# Side-chain swaps in a minibinder for a DUF2513 protein

The target is a DUF2513 domain-containing protein from Haematobacter missouriensis.

Target sequence: MKERRCEAWTCCDSLALPPSLVSRLRWSETMKKDDECFRQLMFELEAGEDWVHYISLDEGDYASEKRYYHALMLADAGALEVSGKHSDHFRIRDQGYTLLAVMRDANAWGKVKAGAKAAGGYGARALLAAAEAYAVARVKQHLGLPLS

Starting binder sequence: VHAYAPPPSRKPDASGNYETTVYLADEDKNGRIAETREFLVTYDVKTKKATITEEGDPYSDGGYSSFKPSDSELRELAAKKAKRLIERNFLR

Predicted structure:
């Protein structure tokens, strides 16, 4: 059993069942979504020489846990492909490159973050959806098409 | 075929040698990760040679590897990758 499940469980008097909804909300807050972490992680992956990237989970090391779970969030959203026996091999998908194009431009990134916040927050899925919408609008503007 | 590796170990072993895992991944027609091989590679600081000290599970389907390079070529790619990584990160 992984230690992090035990952290959530050790805040409770039982390991058999998840704690109350309040305790689970507090547990989820220990790994806060961080839009700058998403951004720096994507830049690091793009800058690397390798096509596939190994991102390990070092339990008990908060920086490693934060990085790993943000990679998983990006994979769940469709920006990365995750594979391997321990879900620790990552590759940038096409949607991830759309996100990167937005992330490289501070003005575009600011607008995408604002759009994601309006849609429910800075989760990876919301950021990616906003980035895709921004990219479509940019293409329409470039081609002289209506923005609506 | 693509070679990739985790960050190499920061600490040499008791003999002063470095060790890293290298993966080789094949790409399918859609650009996704298809087949992988895993090699444990030891770099000898004195000889500056990287050798395969352990191989991960072979393909368990009872058939040939679908990788186009031979097993010997795959081992050579893994050793080259490990040597370059270790020398770049710890010896220069």
């Amino acid at each position: 059993m992984k230690e992090r499940r035990c952290e959530a469980w050790t805040c409770c008097d039982s390991l058999a069942l998840p704690p109350s909804l309040v305790s689970r909300l507090r547990w989820s807050e220990t790994m806060k979504k961080d839009d700058e972490c998403f951004r720096q992680l994507m830049f690091e992956l793009e800058a690397g020489e390798d096509w596939v990237h190994y991102i390990s989970l070092d339990e008990g090391d908060y920086a490693s846990e934060k990085r790993y779970y943000h990679a998983l969030m990006l994979a769940d959203a469709g920006a990365l492909e995750v594979s391997g026996k321990h879900s620790d091999h990552f590759r940038i998908r096409d949607q991830g490159y759309t996100l990167l194009a937005v992330m490289r431009d501070a003005n575009a990134w600011g607008k995408v973050k604002a759009g994601a916040k309006a849609a429910g927050g800075y989760g990876a899925r919301a950021l990616l959806a906003a980035a895709e919408a921004y990219a479509v609008a940019r293409v329409k503007q470039h081609l002289g098409l209506p923005l609506s | 075929v693509h070679a990739y590796a985790p960050p190499p170990s920061r600490k040499p072993d008791a003999s002063g040698n470095y060790e890293t895992t290298v993966y080789l991944a094949d790409e399918d027609k859609n650009g996704r990760i298809a087949e992988t091989r895993e090699f444990l590679v030891t770099y000898d600081v004195k000889t500056k040679k990287a050798t395969i000290t352990e191989e991960g599970d072979p393909y368990s389907d009872g058939g040939y590897s679908s990788f186009k390079p031979s097993d010997s070529e795959l081992r050579e790619l893994a050793a080259k990758k490990a040597k370059r990584l270790i020398e770049r990160n710890f010896l220069r």

All structures and binding effects here are computed estimates that only experiments could confirm.

## Design 1: tyrosine 23 to phenylalanine

With tyrosine 23 swapped to phenylalanine, the binder is predicted to bind about as well as the template, the best design so far. In the binder's second strand, either ring rests against the target's Tyr54 and His89, so the hydroxyl seems dispensable here. Elsewhere, binder Ile33 loses touch with target Trp51 and Glu81, while binder Arg32 is no longer near the like charge of target Arg93. The starting design remains the template.

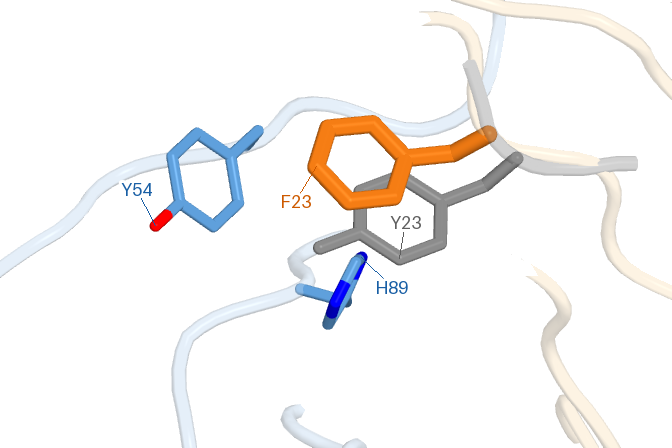
Tyrosine 23 to phenylalanine beside target Tyr54 and His89, with the old side chain gray, the new one orange and target residues blue. In every panel, a dashed line is a polar contact in that particular model; the discussion ignores those that don't recur across predictions.

## Design 2: glutamate 27 to proline

Swapping glutamate 27 to proline yields a far looser predicted binder, with no dependable placement on the target. Glu27, in the second strand, lies against the target's Trp51. Proline shortens that reach and lacks a backbone amide hydrogen, so it may also distort the strand.

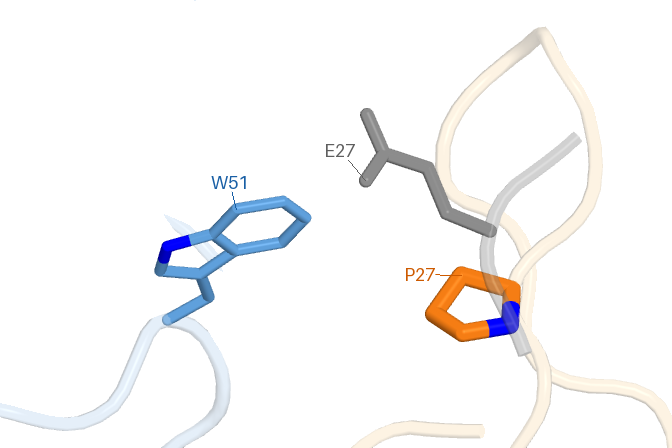
Glutamate 27 to proline, with target Trp51.

## Design 3: tyrosine 4 to isoleucine

The variant carrying tyrosine 4 to isoleucine loses much of the template's predicted strength. From the first strand, Tyr4 touches the target's Asp50, Val52 and His89, and hydrogen bonds to that histidine. The variant's position is uncertain, but isoleucine probably cannot replace a broad ring with a polar tip.

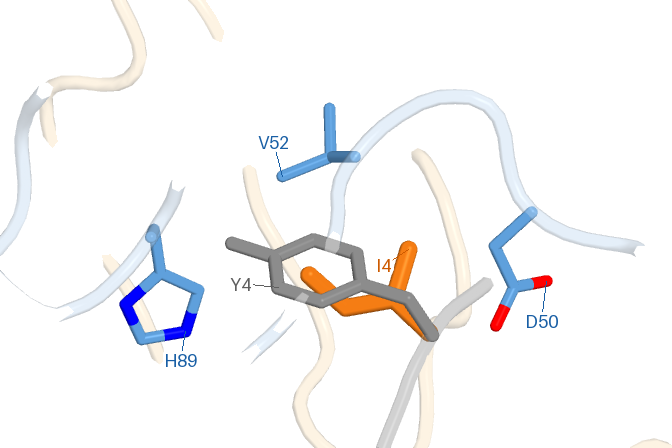
Tyrosine 4 to isoleucine, with target Asp50, Val52 and His89.

## Design 4: tyrosine 23 to arginine

With tyrosine 23 changed to arginine, the binder is expected to bind much worse. A flexible, charged chain replaces the ring beside the target's Tyr54 and His89, and no reliable arrangement emerges. This patch may prefer a largely nonpolar partner.

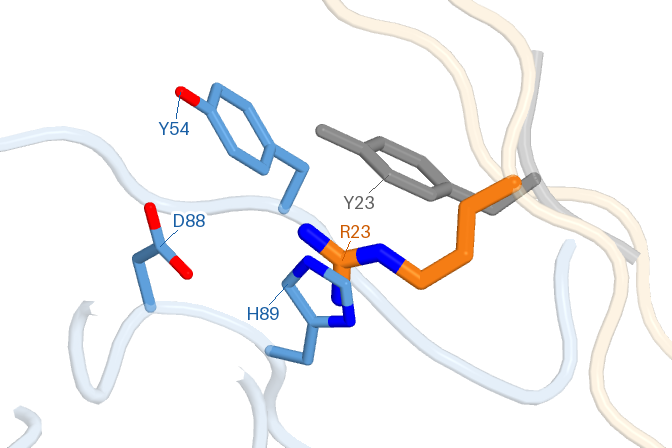
Tyrosine 23 to arginine, overlaid on the template's pose, with target Tyr54, Asp88 and His89.

## Design 5: tyrosine 23 to histidine

Under the swap of tyrosine 23 to histidine, the modelled interaction is strongly disfavoured, and the docking becomes uncertain. Histidine is aromatic, but smaller and more polar than phenylalanine. The target's Tyr54 and His89 therefore seem to need more than just any ring.

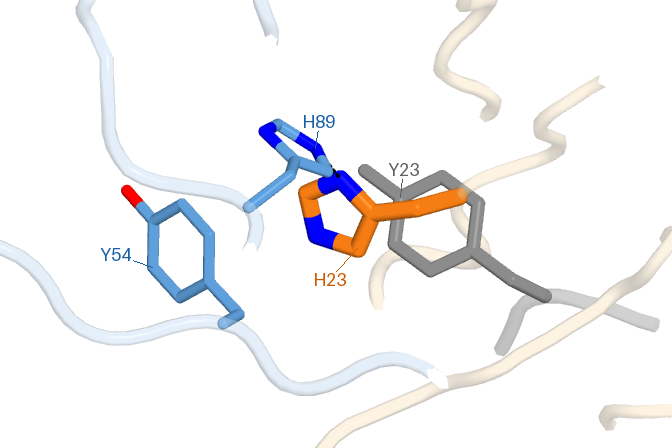
Tyrosine 23 to histidine, with target Tyr54 and His89.

## Design 6: alanine 3 to leucine

For the variant with alanine 3 to leucine, predicted binding is worse. Ala3, in the first strand, only grazes the target's Asp50. A bulkier hydrocarbon offers a carboxylate little, though with the variant's placement unresolved, the contacts do not establish a cause.

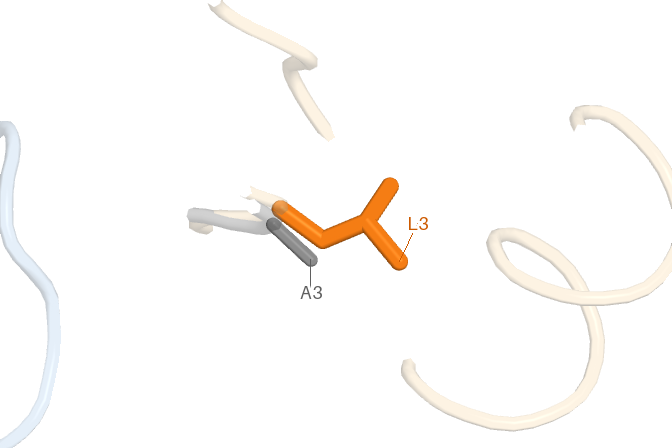
Alanine 3 to leucine, with no target residue close enough to draw.

## Design 7: histidine 2 to lysine, alanine 25 to lysine, glutamate 27 to tyrosine

Together, histidine 2 to lysine, alanine 25 to lysine and glutamate 27 to tyrosine yield a much looser predicted binder. In the template, His2 and Glu27 lie against the target's Trp51, while Ala25 brushes Trp51 and Val52. Crowding or added positive charge could explain why no clear fit is found, but no single swap can be blamed.

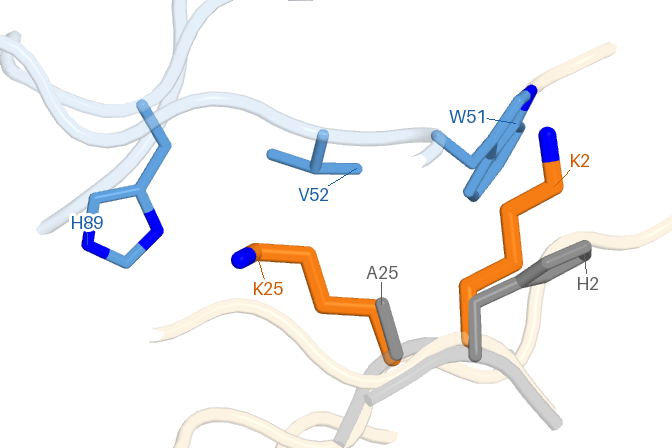
Alanine 25 to lysine and histidine 2 to lysine, overlaid on the template's pose, with target Trp51, Val52 and His89.

## Design 8: arginine 32 to valine

Changing arginine 32 to valine costs a great deal of predicted strength and leaves the binding mode unclear. Arg32 sits close to the target's Arg93, a possible repulsion, but also leans against the target's acidic Glu81. Valine may forfeit that contact or disturb the binder loop, where Gly31 and Ile33 make backbone hydrogen bonds to target Arg91 and Glu81, respectively.

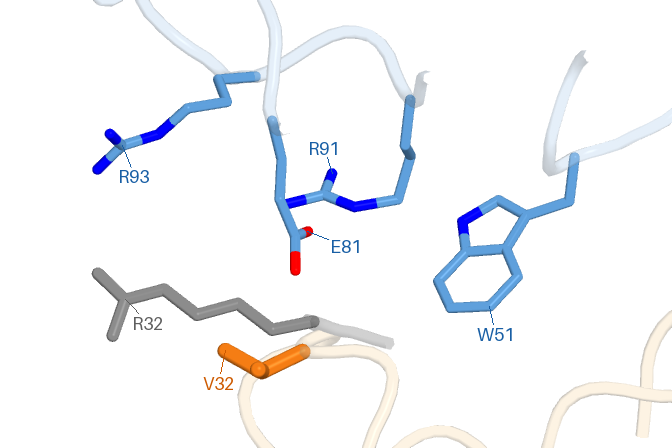
Arginine 32 to valine, overlaid on the template's pose, with target Trp51, Glu81, Arg91 and Arg93.

## Design 9: tyrosine 4 to glutamine

With tyrosine 4 swapped to glutamine, the binder is expected to bind far worse, and its position is again doubtful. Glutamine can form hydrogen bonds but has no ring to cover the target's Asp50, Val52 and His89. Taken with isoleucine, this suggests that neither polarity nor hydrophobicity alone replaces tyrosine.

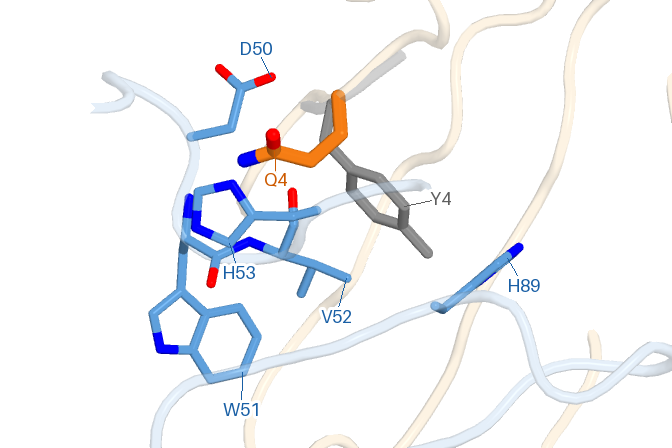
Tyrosine 4 to glutamine, overlaid on the template's pose, with target Asp50, Trp51, Val52, His53 and His89.

## Design 10: proline 6 to alanine

Under the swap of proline 6 to alanine, the modelled interaction is favoured. Both residues touch the target's Tyr54 from the loop after the first strand, so the contacts do not explain the gain. A less constrained backbone may let the loop settle more comfortably. This design becomes the template.

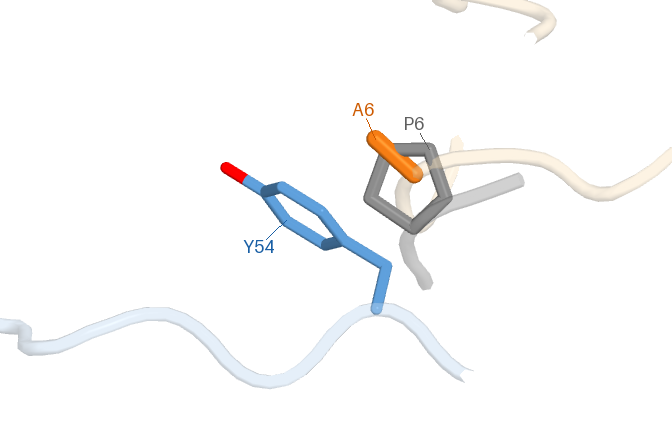
Proline 6 to alanine, with target Tyr54.

## Design 11: tyrosine 23 to phenylalanine

For tyrosine 23 to phenylalanine, now made alongside Ala6, predicted binding is much worse. Tyr23 meets the target's Tyr54 and His89, but the variant cannot be placed reliably. The same swap was neutral beside Pro6. Binder positions 6 and 23 both touch target Tyr54, so their effects may be coupled, although the contacts do not show how.

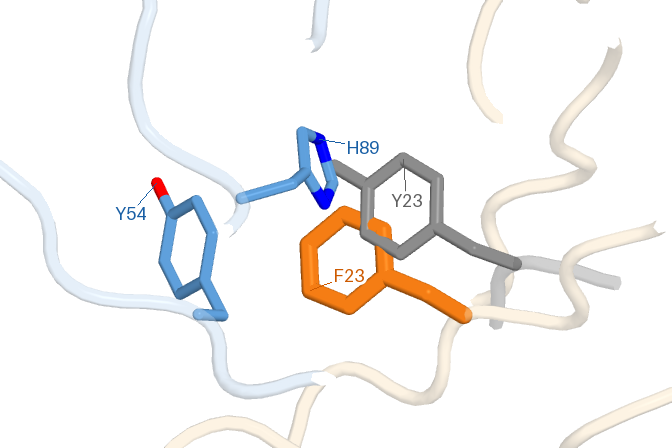
Tyrosine 23 to phenylalanine, with target Tyr54 and His89.

## Design 12: alanine 3 to valine, alanine 5 to methionine, lysine 81 to asparagine

Applied together, alanine 3 to valine, alanine 5 to methionine and lysine 81 to asparagine yield a far looser predicted binder with no settled orientation. Both first-strand alanines skim the target's Asp50, and Ala5 also skims its Tyr54. Lys81, on the binder's helix, forms a salt bridge with Asp50 that neutral asparagine cannot make. Lost charge and added bulk are both possible causes.

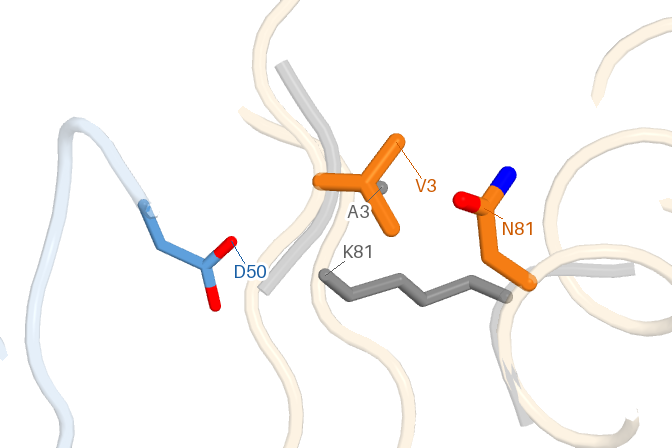
Alanine 3 to valine and lysine 81 to asparagine, overlaid on the template's pose, with target Asp50.

## Design 13: threonine 36 to isoleucine

The variant with threonine 36 to isoleucine gains predicted strength over the template. Thr36, in the third strand, has no lasting contact with the target, whereas isoleucine reaches the target's His89. It keeps the branched shape that suits a strand and adds nonpolar surface, probably helping binder Tyr4 and Tyr23 enclose the histidine. This design, with Ala6 and Ile36, becomes the template.

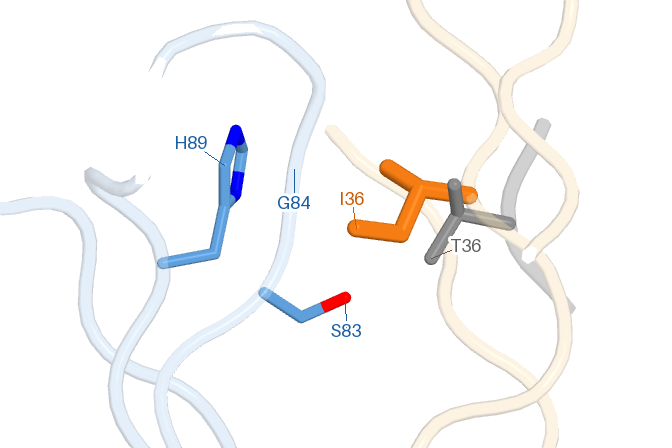
Threonine 36 to isoleucine, with target Ser83, Gly84 and His89.

## Design 14: tyrosine 23 to serine, glutamate 27 to serine, isoleucine 36 to alanine

With tyrosine 23 to serine, glutamate 27 to serine and isoleucine 36 to alanine in place, the binder is expected to bind much worse. All three swaps shrink side chains that touch the target: Tyr23 at Tyr54 and His89, Glu27 at Trp51, and Ile36 at His89. The combined loss of surface may be why no convincing complex forms.

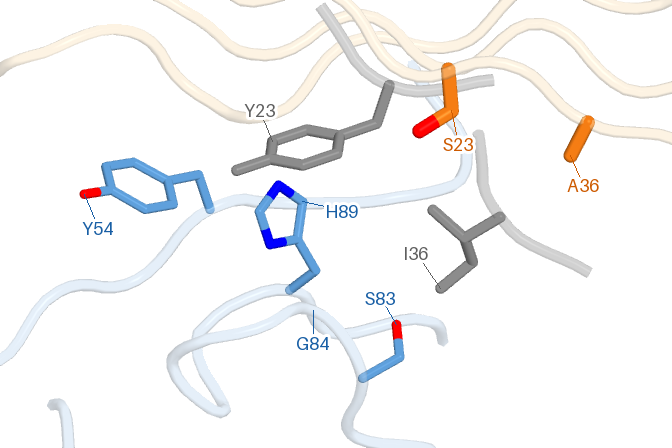
Tyrosine 23 to serine and isoleucine 36 to alanine, with target Tyr54, Ser83, Gly84 and His89.

## Design 15: phenylalanine 39 to arginine, glutamate 55 to threonine, tyrosine 59 to isoleucine

Under phenylalanine 39 to arginine, glutamate 55 to threonine and tyrosine 59 to isoleucine, the modelled interaction is heavily disfavoured, and its geometry is uncertain. Tyr59, in a binder loop, covers the target's Gly84 and Lys85. Phe39 and Glu55, in the third and fourth strands, make no consistent target contact. The cost could come from the missing ring at 59, from effects on the binder's fold, or from both.

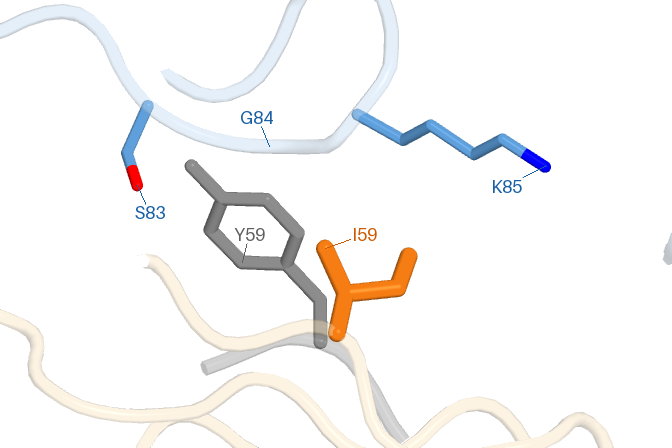
Tyrosine 59 to isoleucine, overlaid on the template's pose, with target Ser83, Gly84 and Lys85.

## Design 16: threonine 20 to isoleucine, tyrosine 23 to phenylalanine, lysine 49 to threonine

For the variant combining threonine 20 to isoleucine, tyrosine 23 to phenylalanine and lysine 49 to threonine, predicted binding is better. Phe23 keeps the contacts with the target's Tyr54 and His89. Positions 20 and 49, in the second and fourth strands, make no lasting target contact before or after, though their new branched side chains may steady the sheet.

Elsewhere, binder His2 gains contact with target Val52, and binder Glu27 forms a salt bridge with target Arg91. A subtle repositioning may thus underlie the gain, which cannot be credited to one swap. All three pass into the template.

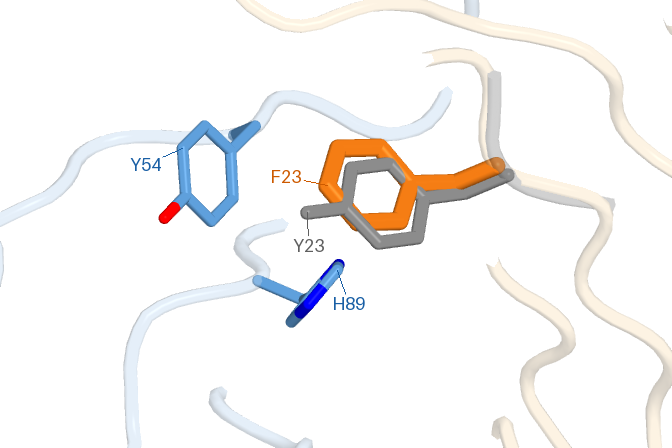
Tyrosine 23 to phenylalanine, with target Tyr54 and His89.

## Design 17: tyrosine 59 to glutamate

Swapping tyrosine 59 to glutamate yields a much looser predicted binder. Tyr59 lies over the target's Gly84 and Lys85, while glutamate makes no stable contact, even with that lysine's opposite charge. A new salt bridge between binder Arg84 and target Glu49 does not compensate. This target loop seems to favour a flat ring, and the template keeps Tyr59.

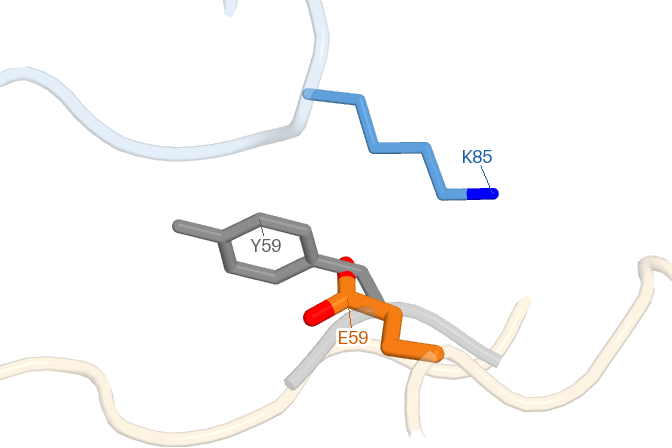
Tyrosine 59 to glutamate, with the template overlaid on the variant's pose and target Lys85 drawn.

## The resulting binder

Design 16 is the best overall, with a confidently modelled interface and far better predicted binding than the start. It carries proline 6 to alanine, threonine 20 to isoleucine, tyrosine 23 to phenylalanine, threonine 36 to isoleucine and lysine 49 to threonine.

Final binder sequence: VHAYAAPPSRKPDASGNYEITVFLADEDKNGRIAEIREFLVTYDVKTKTATITEEGDPYSDGGYSSFKPSDSELRELAAKKAKRLIERNFLR

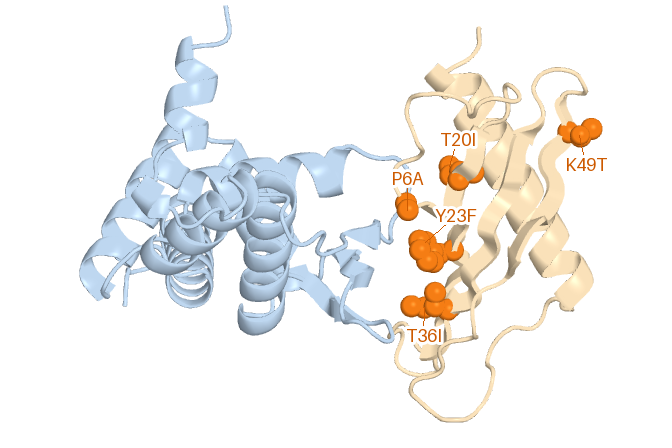
The whole final complex, with the target pale blue, the binder pale orange and side chains that differ from the start as orange spheres.

## What this target wants from a binder

The predictions favour surrounding the target's His89 and Tyr54 with large, mostly nonpolar side chains. On the binder, that means tyrosine at 4, which also hydrogen bonds to His89, isoleucine at 36, and tyrosine or phenylalanine at 23, with phenylalanine's success depending on the surrounding sequence. Alanine is preferred to proline at binder position 6, and tyrosine at 59 suits the target's Gly84 and Lys85.

Polar contacts complete the modelled interface. Binder His2, Glu27 and the Gly31 backbone engage target Arg91, while binder Ile33 hydrogen bonds to target Glu81 and touches Ser83 and Arg91. Binder Lys81 and Arg88 pair with target Asp50 and Glu49, respectively, though neither salt bridge is tested alone.

The predictions argue against removing the binder's rings at 4 and 59, placing arginine or histidine at 23, enlarging Ala3 or putting proline at 27. They also favour keeping binder Arg32 over valine, despite the like charge nearby.